Substitutions in a nanobody designed against a Chryseobacterium DUF4878 protein

The target is a DUF4878 domain-containing protein from Chryseobacterium, possibly a single domain of it.

Target sequence: MENQIDLNYENNIAIHIHFFLAFINNFKSQETPLITVVKLISAEEQVDFDVARNYININKVYKDIPENKRKSTWEEFVTFKKNLGKDKKFTNSFKYYDYNIRESINENSSKVEFMSTIPSSKIQSIIYHLELEKKHWIVTSIEYIKRL

Starting nanobody (both chains are numbered sequentially): QVQLVETGGGLVQAGGSLRLSCAASGRTFSLFAMAWFRQAPGTEREFVALIFNRDGAIYADSVKGRFVISRDNDKNMAYLQMNSLKSEDTAIYYCGAADFLFFPSARRASDIDYWGQGTQVTVSS

The predicted pose of the binder on its target:
Amino acid sequence: MENQIDLNYENNIAIHIHFFLAFINNFKSQETPLITVVKLISAEEQVDFDVARNYININKVYKDIPENKRKSTWEEFVTFKKNLGKDKKFTNSFKYYDYNIRESINENSSKVEFMSTIPSSKIQSIIYHLELEKKHWIVTSIEYIKRL
Amino acid sequence: QVQLVETGGGLVQAGGSLRLSCAASGRTFSLFAMAWFRQAPGTEREFVALIFNRDGAIYADSVKGRFVISRDNDKNMAYLQMNSLKSEDTAIYYCGAADFLFFPSARRASDIDYWGQGTQVTVSS
Repeated sequence: MENQIDLNYENNIAIHIHFFLAFINNFKSQETPLITVVKLISAEEQVDFDVARNYININKVYKDIPENKRKSTWEEFVTFKKNLGKDKKFTNSFKYYDYNIRESINENSSKVEFMSTIPSSKIQSIIYHLELEKKHWIVTSIEYIKRL
Repeated sequence: QVQLVETGGGLVQAGGSLRLSCAASGRTFSLFAMAWFRQAPGTEREFVALIFNRDGAIYADSVKGRFVISRDNDKNMAYLQMNSLKSEDTAIYYCGAADFLFFPSARRASDIDYWGQGTQVTVSS
């Protein structure tokens, strides 16, 4: 417990400092990987695909699907996630407080990992993989890790 | 709880076709991605195809262009149309259902929540 709490505290401080530095850099020209993911999640929750497409490369995320079906596949997945909670009294809204968040950056690639703190969740973690494209971090794959 | 039952397997000559069906019991069929896997003797269960809607189908490279997965949510059915069959397609074919949340990563056997009992497909030369 103490080691886990200390690790989470250190990660939360690092995330806070990172958000502050990213805010300053955003005034100067560039968003962080975490900010890209947050904007993507927000746009998808609003079903605003015109905005969301600025933060995701669906051709890479859905590379195994024929090119002419990638957009409709993405839109259906997003819409289906949003509708899961409507009739069952829970929102499909992403709840950041349900996750410990870790960001890592390695030159032109990065990842943002949301590690579930909810023991009964089917999701152990969600990992967003990003690449730097024309000075912007863009989501290029999404990995859901199932809790065994 | 979901129960899956495959039908449509059998013996077919190379170059022929078969259509596999998977009947699912349950009122929440539309909440699952439906998949087909296959297993030849002495091998691991291998991904064949996955569908979560009419447009969102993914195929293993070895079957692209020959196999077509489809589903009918009104009838709680998933289908695998197999054309231009080859001897290497001989296997037990399993229907699987995965929680929709795990798409697009639901291509591993460990991602499948429910399995059918399997149906044998044998392709003779």

Every structure and binding effect described here is computed, and nothing has been measured.

1. L31M in CDR1 and G56Q in CDR2 together leave predicted binding about the same. Leu31 rests against the target's Phe80, and the longer methionine keeps that contact while reaching Leu84. Gly56 only grazes the target's Thr73, whereas glutamine lies against it and forms a hydrogen bond. In CDR3, Leu101 trades the target's Ile123 for Lys81. The added contacts bring no net benefit, and the starting design remains the template, the best design so far and the basis for the next trial.

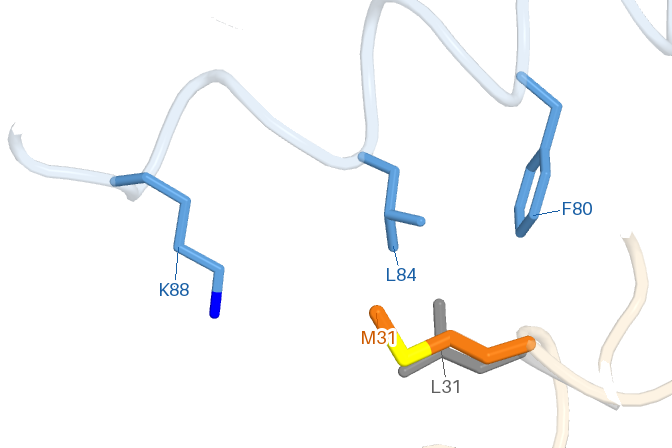
L31M near the target's Phe80, Leu84 and Lys88, with the old side chain in gray, the new one in orange and target residues in blue. In every panel, a dashed line is a polar contact in that particular model; the discussion ignores those that don't recur across predictions.

2. F52A in CDR2 gives a much better predicted binder. Phe52 presses against Thr73 on a target helix, while alanine only brushes Thr73 and Glu76. The gains appear in CDR3, where Phe102 now meets the target's Ile123, Phe103 meets Ile65 and Pro104 meets Phe77. A likely reading is that the bulky ring keeps CDR3 from settling onto these hydrophobic side chains, so its own contact costs more than it provides. The design with F52A becomes the template.

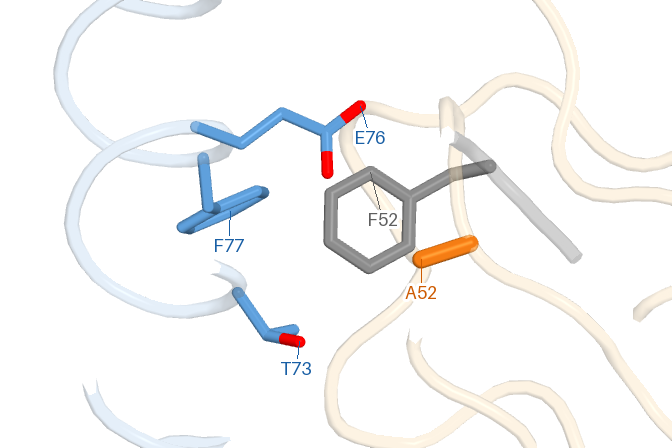
F52A with the target's Thr73, Glu76 and Phe77.

3. With N53W in CDR2, the design is a poorer predicted binder. Asn53 sits at the margin of the interface, in faint contact with the target's Glu76. Tryptophan reaches Phe80, but the binder's Phe103 loses the target's Tyr62. The new aromatic contact looks chemically reasonable, yet the large indole may be hard to fit here without disturbing the surrounding loops. Asn53 stays.

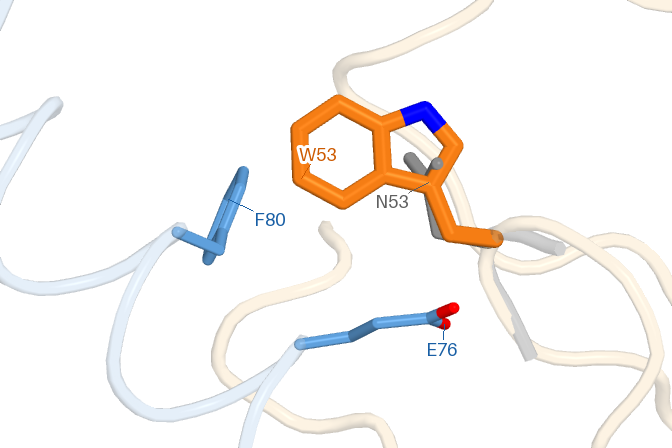
N53W beside Glu76 and Phe80 of the target.

4. Combining A57T in CDR2 with F100A in CDR3 makes a poorer predicted binder. Threonine, like Ala57, merely skims the target loop at Asp64, Ile65 and Pro66. Phe100 lies against both Phe77 and Phe80 on the target helix, and alanine retains only Phe80. The binder's Pro104 also leaves Tyr144. Elsewhere, the binder's Asp55 gains contact and a hydrogen bond with Ser72, plus a backbone hydrogen bond with Glu76, and its Arg27 moves away from the like-charged Lys122 of the target. Losing the aromatic ring is a plausible cause of the decline, though this trial cannot separate the substitutions. Neither is kept.

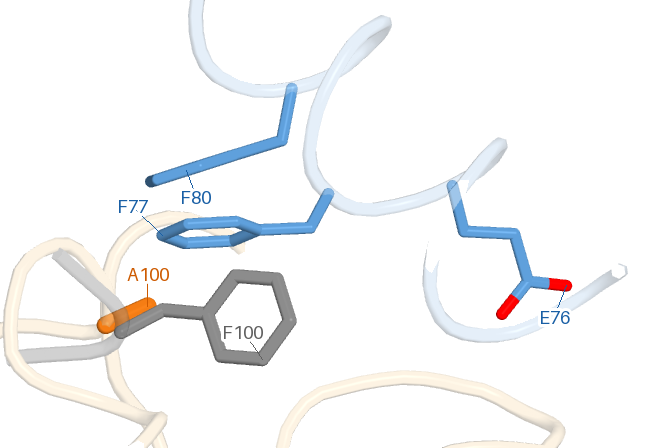
F100A with the target's Glu76, Phe77 and Phe80.

5. L101Y and F102D, both in CDR3, yield a much poorer predicted binder. In the template, Leu101 contacts the target's Lys81, Ile123 and Tyr144, and Phe102 spreads across Lys122, Ile123, Tyr144, Ile145 and Lys146. The variant cannot be placed reliably on the target, so its contacts are unknown. Aspartate might seem a good partner for the lysines, but it cannot replace a ring lying over nonpolar side chains, and burying its charge is costly. That could contribute, as could the larger residue at 101. The template is unchanged.

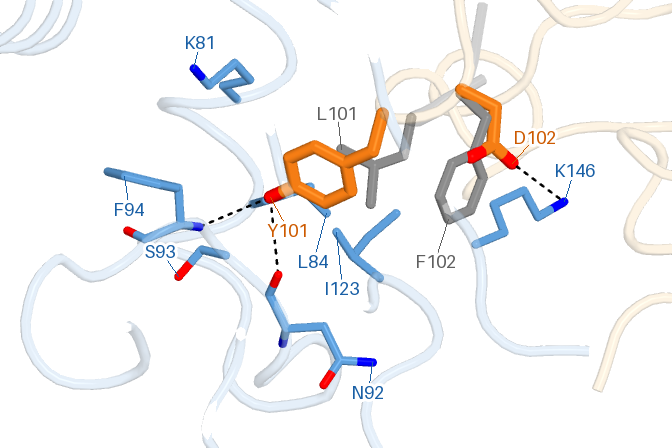
L101Y and F102D, shown with target residues including Lys81, Ile123 and Lys146.

6. A much poorer predicted binder results from F100V. Valine keeps the target's Phe80 but lacks the contact Phe100 makes with Phe77. Its CDR3 neighbours lose contacts too: Leu101 with Ile123, Phe103 with Thr73 and Pro104 with Phe77. New hydrogen bonds from the binder's Asn53 to Glu76 and from its Asp55 to Ser72 do not compensate. The ring at 100 appears to help seat the whole loop, and it is retained.

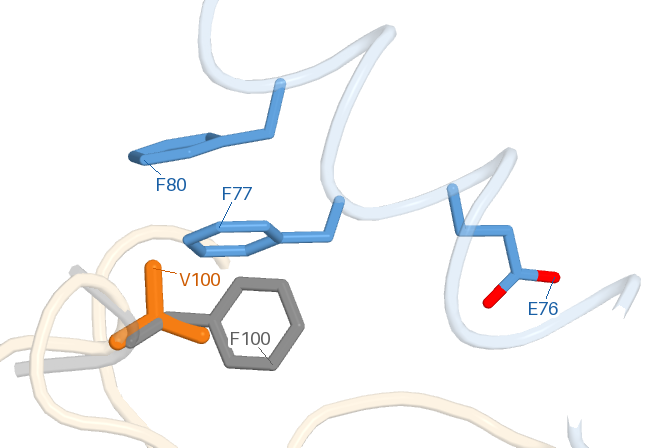
F100V next to Glu76, Phe77 and Phe80 on the target.

7. L101Q makes the design a poorer predicted binder. Leucine fits against the target's Lys81, Ile123 and Tyr144, while glutamine has only glancing contact with Phe77, Phe80, Lys122, Ile123 and Tyr144. The binder's Leu31 picks up Phe80 and its Phe103 picks up Phe77, without making up the difference. A polar amide is probably a poor match for the largely nonpolar surface that leucine covers. Leu101 stays.

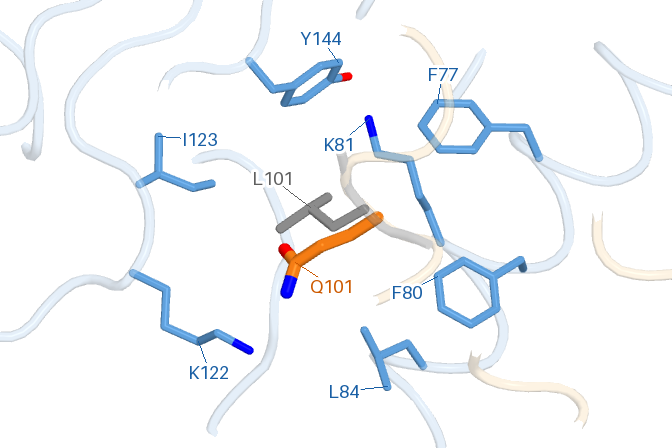
L101Q among target residues including Lys81, Ile123 and Tyr144.

8. The F100I variant is a poorer predicted binder. Isoleucine, like valine, holds the target's Phe80 and misses Phe77. In CDR3, Leu101 loses Ile123, Phe102 loses Lys122 and Pro104 loses Phe77. The binder's Leu31 gains the target's Phe90, and its Asp55 forms a hydrogen bond with Ser72 and a backbone hydrogen bond with Thr73. Hydrophobicity alone seems insufficient at 100, where the reach and flat face of phenylalanine probably matter. The template keeps Phe100.

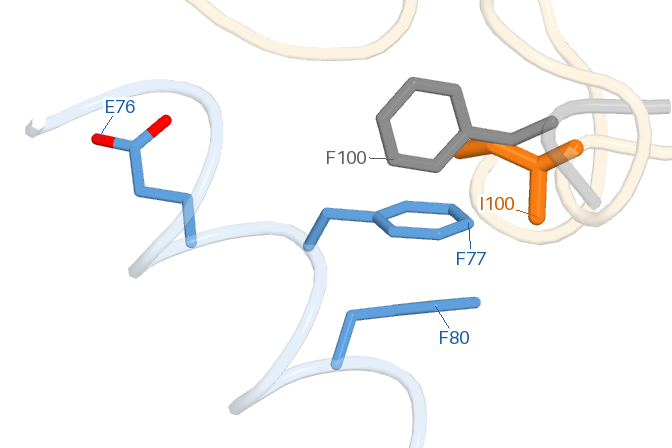
F100I with the target's Glu76, Phe77 and Phe80.

9. I58V in CDR2 together with A98I in CDR3 produces a better predicted binder. Valine preserves the contacts of Ile58 with the target's Asp64 and Ile65. Ala98 has no consistent contact with the target, and isoleucine only just reaches Lys146. The binder's Ser105 newly rests against Glu143 on a target strand. These small differences do not clearly explain the gain. A subtle adjustment of the loops is possible, but neither substitution can be credited alone. Both join F52A in the template.

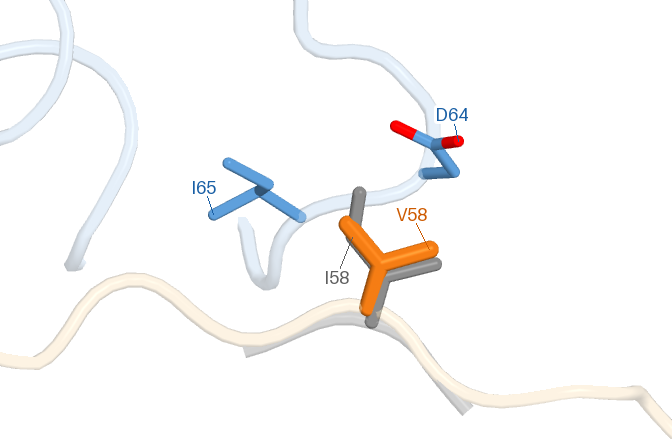
I58V beside the target's Asp64 and Ile65.

10. N53W, applied to this new template, gives a poorer predicted binder. Both asparagine and tryptophan make only marginal contact with the target's Glu76, and the Phe80 contact seen in trial 3 is absent. The contacts do not explain the decline, although it agrees with the earlier suggestion that a bulky ring fits badly here. The substitution is dropped.

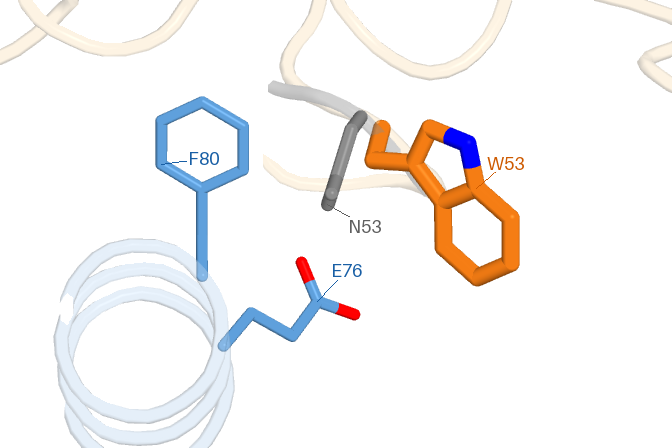
N53W with the target's Glu76 and Phe80.

11. Pairing N53W with A57T results in a poorer predicted binder. Trp53 now lies against the target's Glu76, which Asn53 only grazes, and the binder's Arg54 loses its close contact with that glutamate. Thr57 remains as peripheral to the target's Asp64, Ile65 and Pro66 as alanine is. Tryptophan may be displacing a better-suited partner for the acidic side chain. Since N53W is unfavorable alone, this trial says little about A57T. Neither is carried forward.

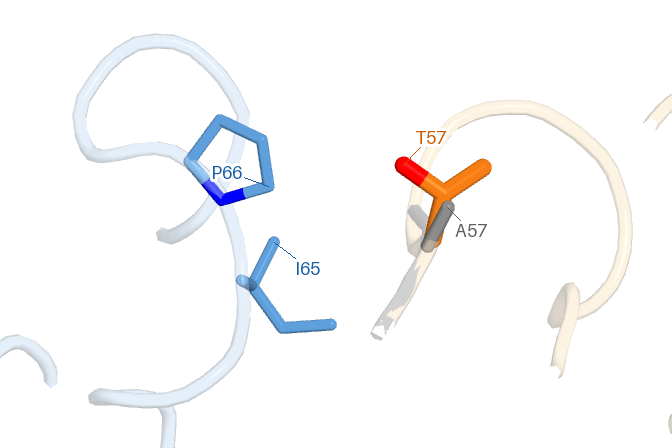
A57T near Ile65 and Pro66 of the target.

12. On its own, F100A is a poorer predicted binder than the template. Alanine keeps the target's Phe80 and gives up Phe77. In CDR2, Asn53 gains Phe80, but Arg54 loses its salt bridge with Glu76 and Asp55 loses its close contact with Lys69. Alanine, valine and isoleucine all miss Phe77, which suggests that contact with both target rings is what position 100 needs. Side-chain size does not explain why valine shows the largest drop. Phe100 stays.

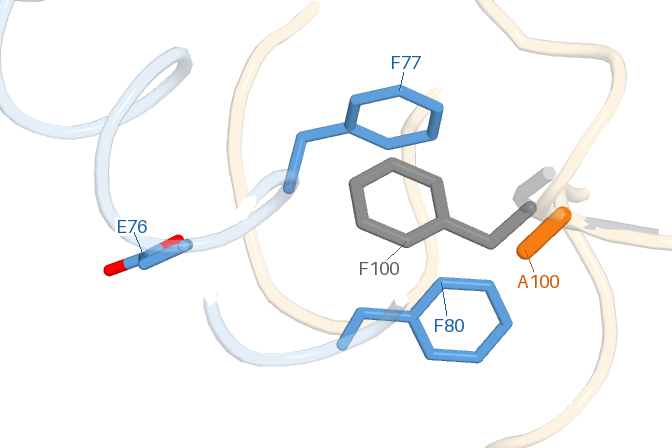
F100A beside the target's Glu76, Phe77 and Phe80.

13. L101Y alone gives a poorer predicted binder. Tyrosine keeps leucine's contacts with the target's Lys81, Ile123 and Tyr144 and adds Phe80 and Phe90, so the contacts do not account for the result. Like glutamine, it introduces a polar group where a compact, wholly nonpolar side chain may fit best. The drop is smaller than in trial 5, hinting that F102D adds harm there, though the templates differ. Leu101 is retained.

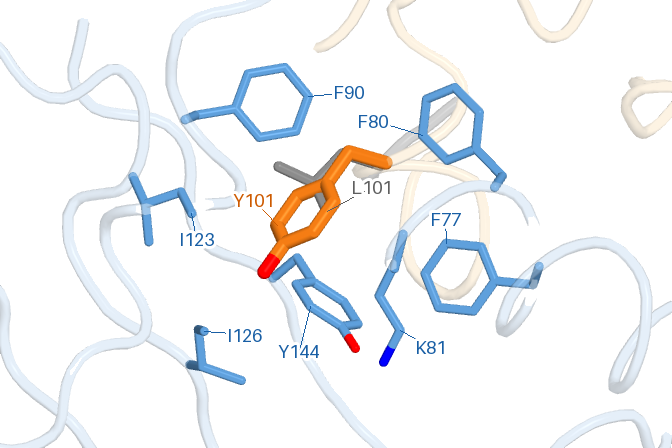
L101Y among target residues including Phe80, Lys81, Phe90, Ile123 and Tyr144.

14. With I98V, the design is neither a better nor a poorer predicted binder to any clear degree. Both side chains only brush the target's Lys146. The extra carbon of isoleucine seems to matter little at this edge of the interface, and the template keeps Ile98.

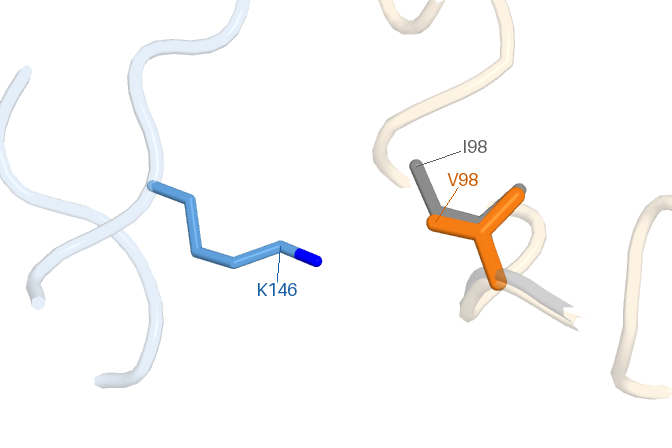
I98V near the target's Lys146.

15. G56I in CDR2 makes a much poorer predicted binder. Gly56 lightly touches the target's Ile65, Lys69 and Thr73. Isoleucine presses against Thr73, while the binder's Asp55 loses both its close contact and its salt bridge with Lys69, and its Phe102 loses Lys122. Glutamine at 56 is tolerated in trial 1, alongside L31M and on a different template, so glycine may not be essential. More likely, a rigid, nonpolar side chain branched near the backbone crowds this spot and shifts the loop. Gly56 stays.

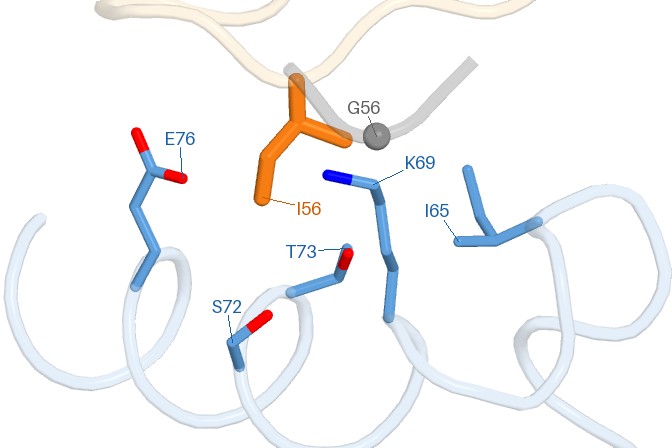
G56I with the target's Ile65, Lys69, Ser72, Thr73 and Glu76.

The best design overall comes from trial 9 and carries F52A, I58V and A98I. It is a much better predicted binder than the starting nanobody, and its modelled interface is of moderate confidence.

Final sequence: QVQLVETGGGLVQAGGSLRLSCAASGRTFSLFAMAWFRQAPGTEREFVALIANRDGAVYADSVKGRFVISRDNDKNMAYLQMNSLKSEDTAIYYCGAIDFLFFPSARRASDIDYWGQGTQVTVSS

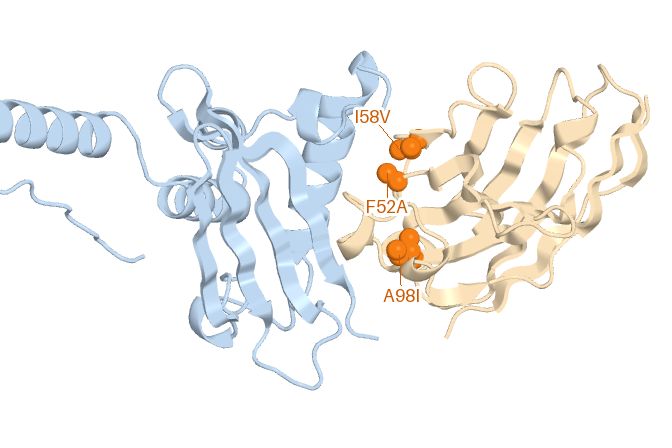
The whole final complex, with the target in pale blue, the binder in pale orange and the side chains that differ from the start as orange spheres.

Against this target, the predictions favor a hydrophobic CDR3 spanning the helix and the nearby strands. Position 100 prefers phenylalanine, which reaches the target's Phe77 and Phe80, and 101 prefers leucine, against Lys81, Ile123 and Tyr144. The binder's Phe102 covers Lys122, Ile123, Tyr144 and Lys146, its Phe103 meets Tyr62, Ile65 and Thr73, and its Pro104 meets Phe77 and Tyr144, though none of these three is varied alone.

Around that core, the model pairs opposite charges: the binder's Arg54, Asp55, Asp99, Arg107 and Asp113 form salt bridges with the target's Glu76, Lys69, Lys122, Asp64 and Lys146, respectively. These are likewise untested individually. The predictions favor a small residue at 52, and valine at 58 combined with isoleucine or valine at 98. They disfavor tryptophan at 53, isoleucine at 56, smaller aliphatic residues at 100, and glutamine or tyrosine at 101, especially tyrosine together with aspartate at 102. Overall, they favor a CDR2 compact enough to let CDR3 settle against the target over one that adds bulk for contacts of its own.